The target is a GreA/GreB C-terminal domain-containing transcription elongation factor protein from the Parcubacteria group: MNQTLAHNIQNNSIAIGDWAQVKMPDGSIREFTLASPQEINPSQGKISNESPIGKALWGHVAGDICQYRVGPNSRELLILQVKKA

The starting binder is a 121-residue nanobody: QVQLQESGGGLVQAGGSLRLSCAASGRNFRSYAYGWFRQAPGTEREFVAAIAWLFGVTYYADSVKGRFTISIDKAKNTVYLQMNSLKPEDTAVYYCAAGKRVFGPEGWTYWGQGTQVTVSS

Predicted complex (target, then binder):
Amino acid sequence: MNQTLAHNIQNNSIAIGDWAQVKMPDGSIREFTLASPQEINPSQGKISNESPIGKALWGHVAGDICQYRVGPNSRELLILQVKKA
Amino acid sequence: QVQLQESGGGLVQAGGSLRLSCAASGRNFRSYAYGWFRQAPGTEREFVAAIAWLFGVTYYADSVKGRFTISIDKAKNTVYLQMNSLKPEDTAVYYCAAGKRVFGPEGWTYWGQGTQVTVSS
Repeated sequence: MNQTLAHNIQNNSIAIGDWAQVKMPDGSIREFTLASPQEINPSQGKISNESPIGKALWGHVAGDICQYRVGPNSRELLILQVKKA
Repeated sequence: QVQLQESGGGLVQAGGSLRLSCAASGRNFRSYAYGWFRQAPGTEREFVAAIAWLFGVTYYADSVKGRFTISIDKAKNTVYLQMNSLKPEDTAVYYCAAGKRVFGPEGWTYWGQGTQVTVSS
């Protein structure tokens, strides 16, 4: 494994299996879990790390403001809390 | 590289209102989140509120939620903190700050000089 890549990963960053509570642009609070392919269930908030929100969450921690795309538009969210699997 | 200048502090009666201003300038200042912190004598600096410059996502400490509003006037490059229903326990030096991560002090890179707010009973 590449040592340089490992140096950029934080212990408490969001990865597969982890749950995040976020503040959405409209002010609402949402919860997501990054899920493996077999466990994806968008109606329950279990999303792929390849989805727009999943990409935005990947590798981030509580307190981060992250951007994601909805069609041609960018939006942002604030990560409020992370629970590791 | 970001310069921050606070203004608007002063003496106010309990129940009153004040608006603090933070003028932002410098290289890439529009790419940061902006926040207010406060510190009373003998205490640690505490988070008050934050706002992302580009899209306006906000976050508030529980102690000020519903009473304080953070906002940005992009035409004036200024961050505001509207403080309503002030209490004596809101007395502190208020600092404007800019950073990339809202939680934890390590995420806040640039700081203003502070402005005193005093709330009398």

The site centers on the target's loop from Gly59 to Ala62 and its strand segments Gly63 to Ile65 and Glu76 to Leu80, with Lys23 and some helical residues nearby. Numbering runs sequentially along each chain, with no antibody scheme. The structures are computed, so read every effect on binding as a prediction, not a measurement. Each step changes the parent sequence, meaning the best design so far, and residues are the binder's unless labeled as the target's.

The first step combines Val57 to Glu in CDR2 with Arg101 to Lys in CDR3. Val57 rests against target Glu76 and Leu78, while Arg101 lies along target Val61, Gly63 and Asp64 and forms a salt bridge with that aspartate. The pair ranks worse, and the binder cannot be placed reliably. A carboxylate near target Glu76 or a disturbed salt bridge could be responsible, but this step cannot separate them.

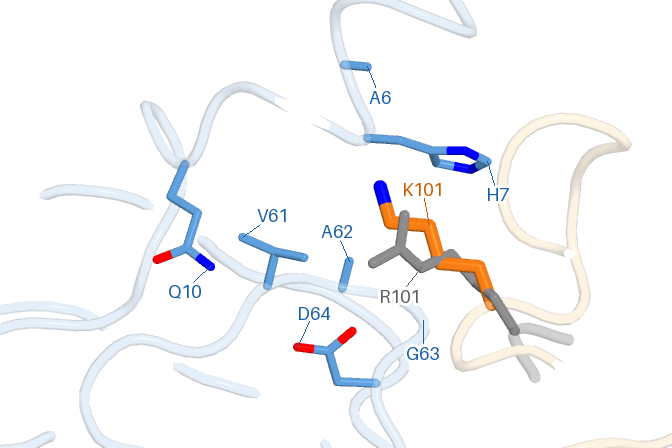
Arg101 to Lys near target Val61, Gly63 and Asp64, with the old side chain gray, the new one orange and target residues blue. Dashes in these pictures mark polar contacts in a single prediction; the description keeps to bonds found in a majority of the models.

Next is Phe55 to Ser in CDR2, where the phenylalanine leans on target Glu76 and hydrogen bonds to it through the backbone. The change is predicted to be neutral and is not kept. Serine also hydrogen bonds to target Glu76, Leu54 now meets that residue, and Lys100 gains a backbone bond with target Ile65, while Tyr59 loses target Leu80. These gains and losses may roughly cancel.

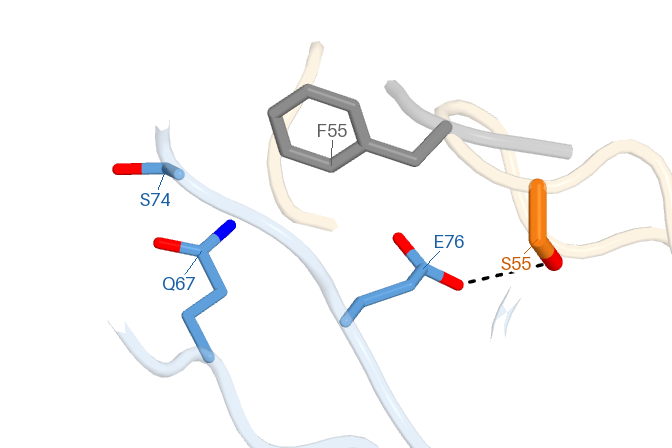
Phe55 to Ser beside target Gln67, Ser74 and Glu76.

Arg101 to Phe puts an aromatic ring in place of the salt bridge partner of target Asp64. Predicted binding is weaker, with no dependable model of the complex. Phenylalanine offers nonpolar surface but neither charge nor side-chain hydrogen bonds, which probably suits the aspartate poorly.

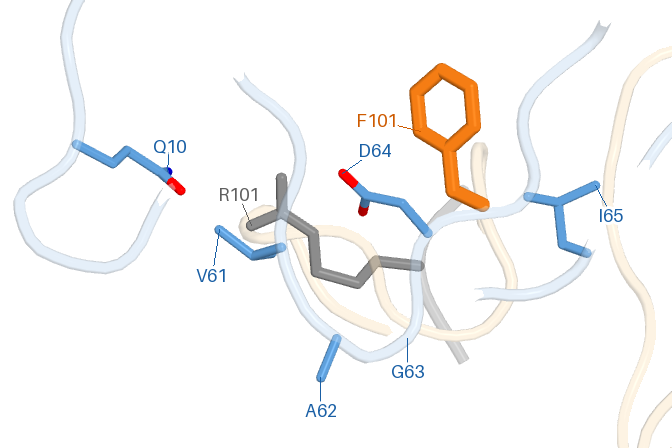
Arg101 to Phe, overlaid on the parent's pose near target Val61 and Asp64.

Gly56 to Ser and Val102 to Pro come together. Gly56 in CDR2 only grazes target Glu76, whereas Val102 in CDR3 contacts target Gly63, Ile65 and Leu78 and pairs its backbone with that glycine's. This variant is inferior by the score, and its placement is uncertain. Proline lacks an amide hydrogen and could break the pairing, though losing glycine's flexibility may also matter.

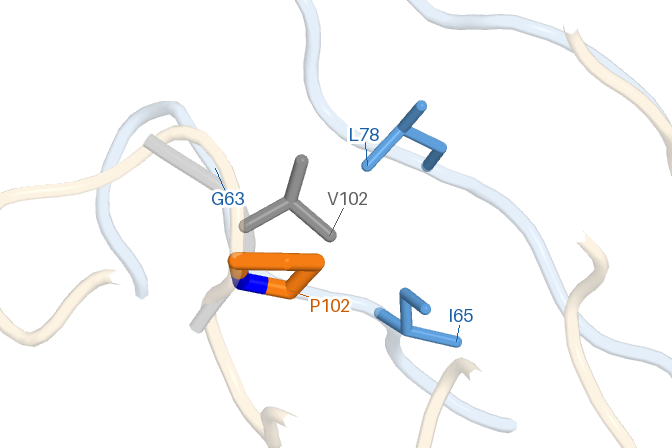
Val102 to Pro with target Gly63, Ile65 and Leu78.

Phe55 to Arg replaces the ring next to target Glu76 with a positive side chain. The design is predicted to bind more weakly. No trustworthy pose emerges to explain why, but a nearby opposite charge is evidently no guarantee of a useful salt bridge.

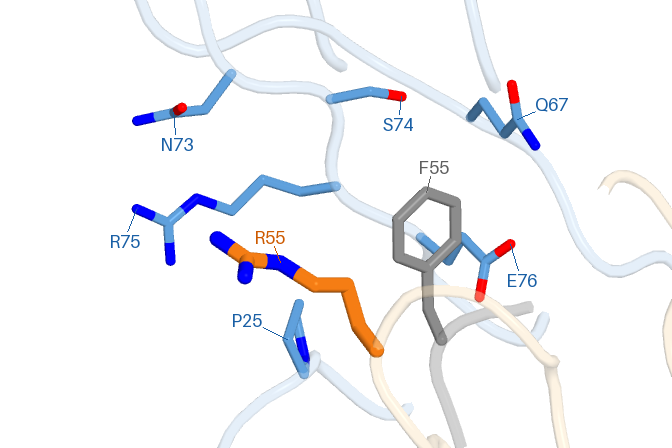
Phe55 to Arg near target Ser74, Arg75 and Glu76.

Tyr34 to Phe removes a hydroxyl from a CDR1 residue with no consistent target contact. It ranks about the same, and the parent sequence stays. Phenylalanine makes no lasting contact either, so the hydroxyl seems to matter little to this interface.

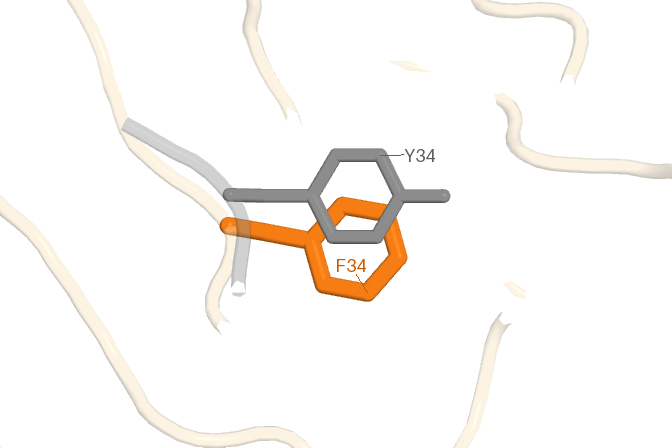
Tyr34 to Phe, with no target residue close enough to draw.

Ala52 to Lys lengthens a small CDR2 residue that sits against target Ile65. The change is predicted to be deleterious, and the binding geometry is unresolved. A long, charged side chain plausibly fits badly where a methyl group meets a hydrophobic neighbor.

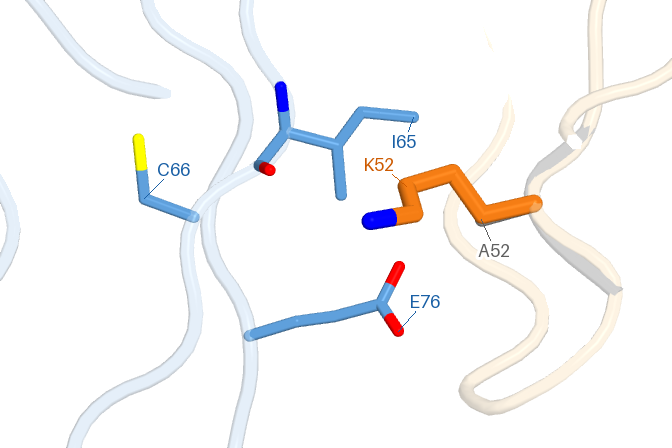
Ala52 to Lys, overlaid on the parent's pose by target Ile65, Cys66 and Glu76.

Arg101 to Lys now appears alone, keeping the positive charge opposite target Asp64. It ranks worse, without a well-defined complex. Since both lysine and phenylalanine fall short, the position may need arginine's combination of charge, reach and a flat group with several hydrogen bond donors. This change could also account for the first step, leaving the effect of Glu57 unknown.

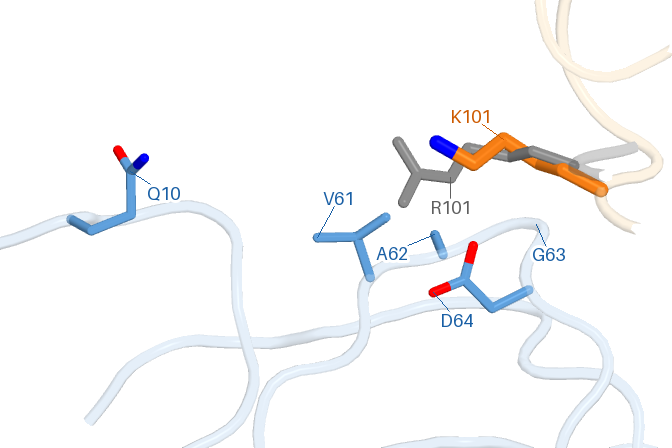
Arg101 to Lys beside target Gln10, Val61 and Asp64.

Leu54 to Phe enlarges a CDR2 residue that only brushes target Gln67 and Glu76. Predicted binding is weaker, and the model settles on no clear arrangement. The rigid ring may be awkward at this polar edge, but such light contacts do not explain the result.

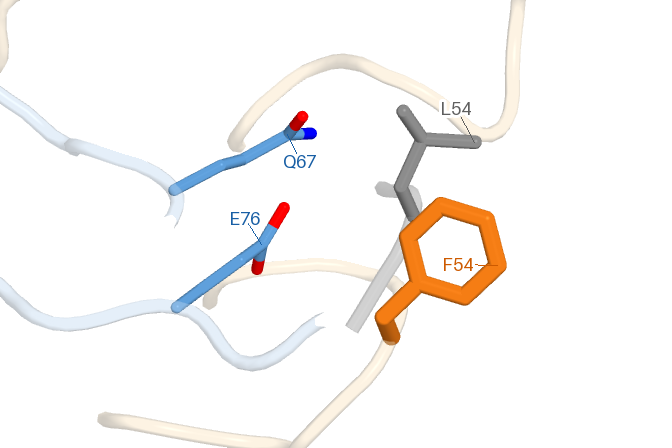
Leu54 to Phe near target Gln67 and Glu76.

Ser31 to Thr and Val102 to Ile each add one carbon. Ser31 in CDR1 has no regular partner, while Val102 is backbone bonded to target Gly63 and touches target Ile65 and Leu78. The pair is predicted to bind more tightly and becomes the parent sequence. Thr31 makes no steady contact, and Ile102 keeps the backbone bond and its contacts with target Gly63 and Leu78 but loses target Ile65. The contacts alone do not explain the gain.

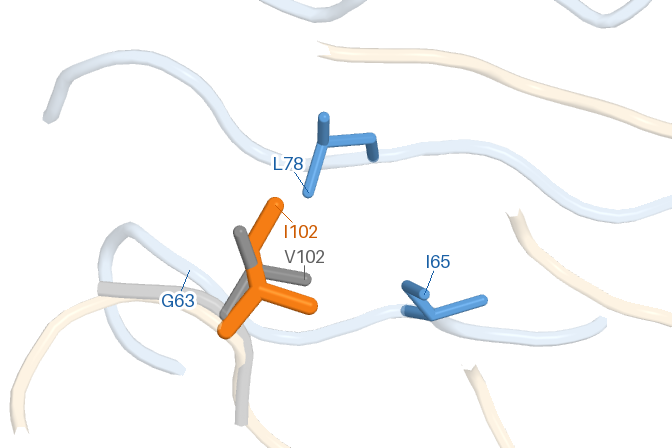
Val102 to Ile among target Gly63, Ile65 and Leu78.

On that background, Phe55 to Arg is paired with Phe103 to His. Phe55 now lies along target Ser74, Arg75 and Glu76, and Phe103 in CDR3 covers target Ala62, Gly63 and Leu80. The result ranks far worse and cannot be positioned with confidence. Arg55 was already unfavorable alone. A smaller, more polar ring on the nonpolar patch may add to the cost, although its share is not isolated.

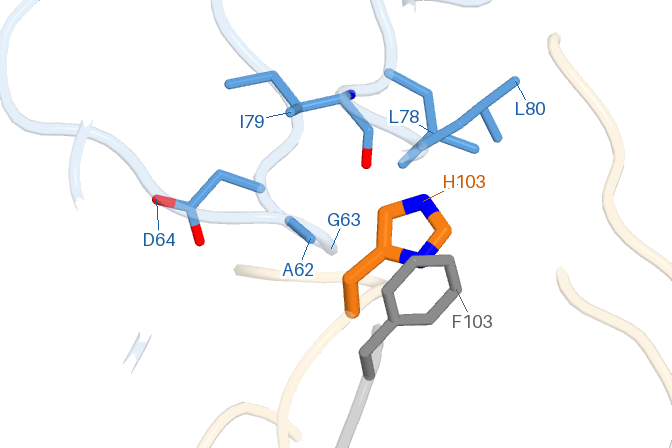
Phe103 to His, overlaid on the parent's pose by target Ala62, Gly63 and Leu80.

Ile102 to Pro alters the residue that touches target Leu78 and bonds to the backbone of target Gly63. Predicted binding is far weaker, with no reliable docked arrangement. This time proline is the only change, which supports the idea that the position needs a backbone able to pair with the target's strand.

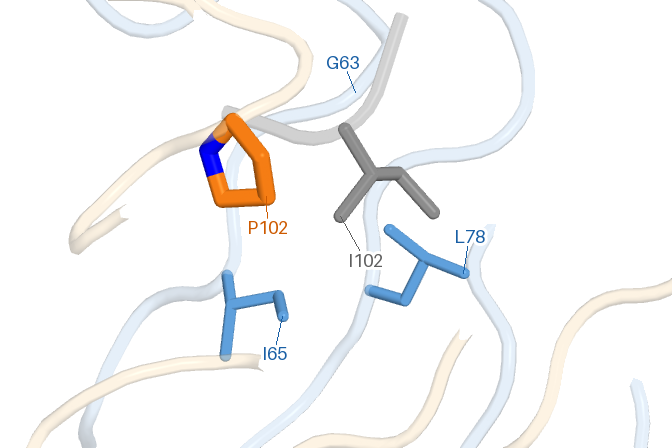
Ile102 to Pro, overlaid on the parent's pose with target Gly63, Ile65 and Leu78.

Ile102 to Val restores the original residue against target Gly63 and Leu78 while leaving Thr31 in place. The reversion is inferior by the score. Valine retains the backbone bond and even regains target Ile65, so touching more residues need not mean a better fit. Isoleucine therefore contributes in this background, perhaps by filling space better or shaping the loop.

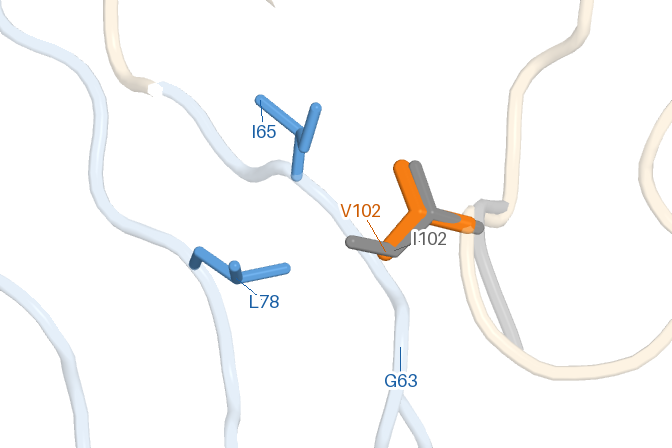
Ile102 to Val next to target Gly63, Ile65 and Leu78.

Phe103 to Trp expands the ring lying over target Ala62, Gly63 and Leu80. This is predicted to be deleterious, and the binder's orientation becomes uncertain. The indole may be too bulky for a spot so close to the target's backbone.

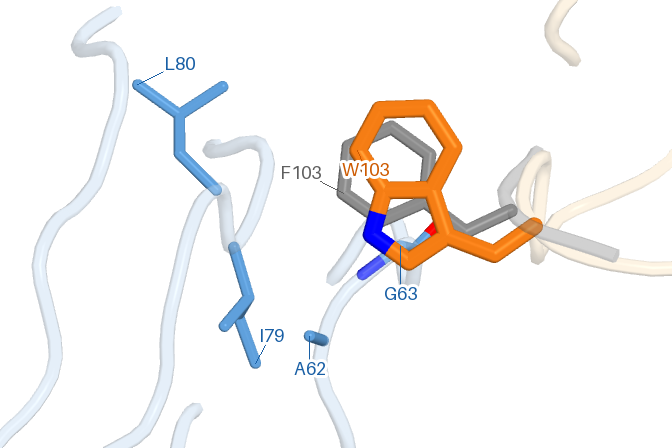
Phe103 to Trp with target Ala62, Gly63, Ile79 and Leu80.

Val57 to Ile extends a CDR2 side chain that, in the current parent, rests only on target Leu78. The design is predicted to bind much more tightly, and the change is carried forward. Ile57 reaches target Lys23, Ile65, Glu76, Leu77 and Leu78, and its backbone hydrogen bonds to that glutamate. The added carbon probably helps seat the loop against the hydrophobic residues and the aliphatic stems of the charged ones.

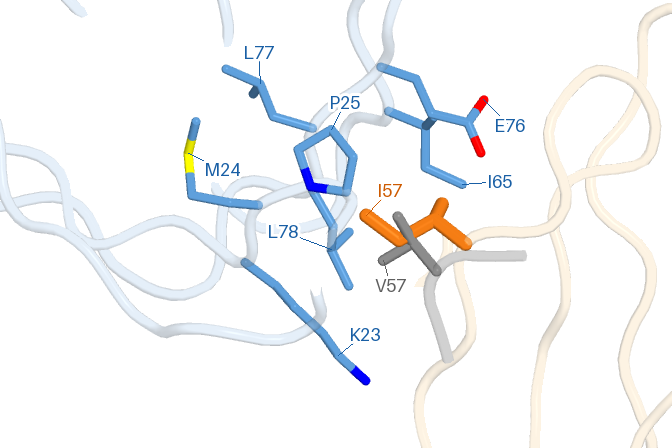
Val57 to Ile amid target Lys23, Ile65, Glu76, Leu77 and Leu78.

Phe55 to Arg is then combined with Ile102 to Ala. Here Phe55 contacts target Ser74 and Glu76, and Ile102 still meets target Gly63 and Leu78. The combination is far inferior by the score and yields no convincing complex. Alanine can still make a backbone bond but gives up most of the side chain's nonpolar surface, which may compound the penalty seen earlier for Arg55.

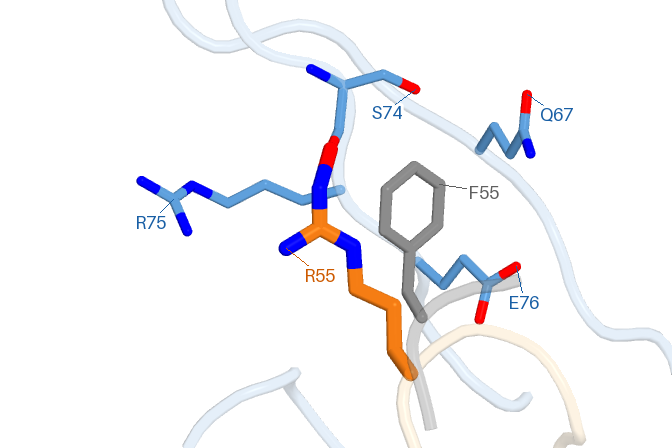
Phe55 to Arg alongside target Gln67, Ser74, Arg75 and Glu76.

Gly56 to Asp adds an acidic side chain to a residue whose backbone now hydrogen bonds to target Glu76. The change is predicted to be beneficial and joins the parent sequence. Asp56 itself has no persistent target contact, but the pose shifts. Thr31 and Leu54 come against target Glu76, and the Phe55 backbone bonds to target Lys23. In exchange, Ala52 leaves target Ile65, Phe55 leaves target Ser74 and Ile57 leaves target Glu76. The benefit looks indirect, possibly arising from a different preferred shape of CDR2.

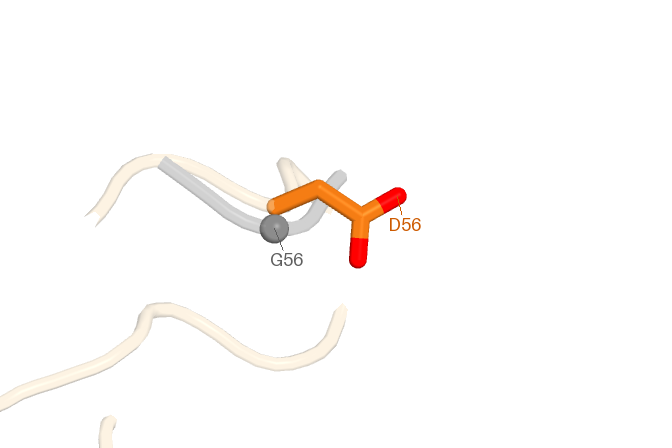
Gly56 to Asp, with the earlier binder laid onto the variant's pose and no target residue near enough to draw.

Tyr32 to Phe in CDR1 accompanies Leu54 to Tyr. Tyr32 has only a glancing contact with target Ile65, while Leu54 sits against target Glu76. This design ranks worse. Phe32 stays just as marginal, and Tyr54 keeps little of leucine's contact with the glutamate. Together with the earlier phenylalanine result, that suggests aromatic rings fit position 54 poorly, though an effect from position 32 cannot be excluded.

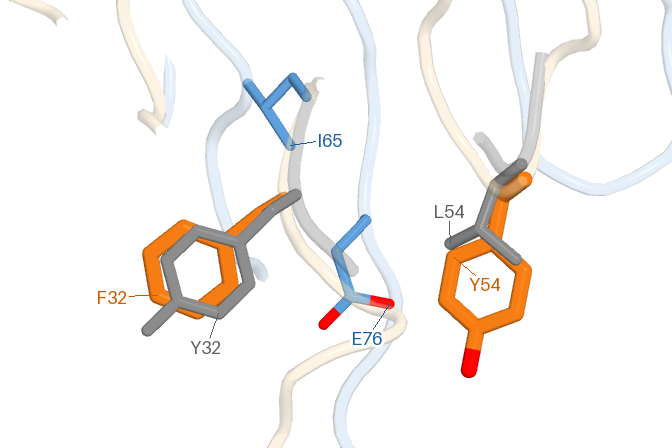
Leu54 to Tyr and Tyr32 to Phe near target Ile65 and Glu76.

The best design overall carries Ser31 to Thr, Gly56 to Asp, Val57 to Ile and Val102 to Ile. It ranks far better than the start, and its interface is modeled with confidence.

Its sequence is: QVQLQESGGGLVQAGGSLRLSCAASGRNFRTYAYGWFRQAPGTEREFVAAIAWLFDITYYADSVKGRFTISIDKAKNTVYLQMNSLKPEDTAVYYCAAGKRIFGPEGWTYWGQGTQVTVSS

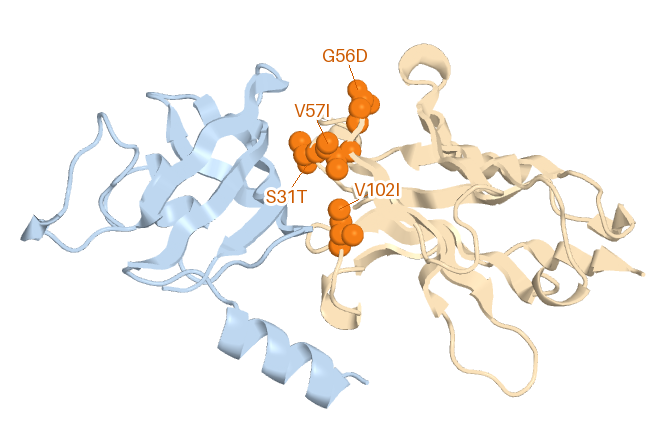
The whole final complex, with the target pale blue, the binder pale orange and side chains that differ from the start as orange spheres.

Against this target, the predictions favor a CDR3 that pairs backbone to backbone with the exposed strand, Lys100 with target Ile65 and Ile102 with target Gly63. Between them, arginine is preferred at 101, where it forms a salt bridge with target Asp64 and contacts target Ile9 and Val61. Isoleucine is the best of the residues tried at 102, and phenylalanine at 103 suits the surface over target Ala62 and Gly63.

In CDR2, they favor isoleucine at 57, which ends up against target Lys23, Leu78 and Leu80, and leucine at 54 beside target Glu76. Phe55 spans target Lys23 and Glu76 to Leu78, although serine was tolerated there in the starting design. Aspartate at 56 appears to help through the pose, while Thr31 touches target Glu76 without a demonstrated benefit of its own.

The changes to avoid, by these predictions, are proline at 102, lysine or phenylalanine at 101, tryptophan at 103, aromatic rings at 54, arginine at 55 and lysine at 52. The site appears to reward small aliphatic extensions that preserve the backbone pairing and the arginine salt bridge more than it rewards larger rings or added positive charge.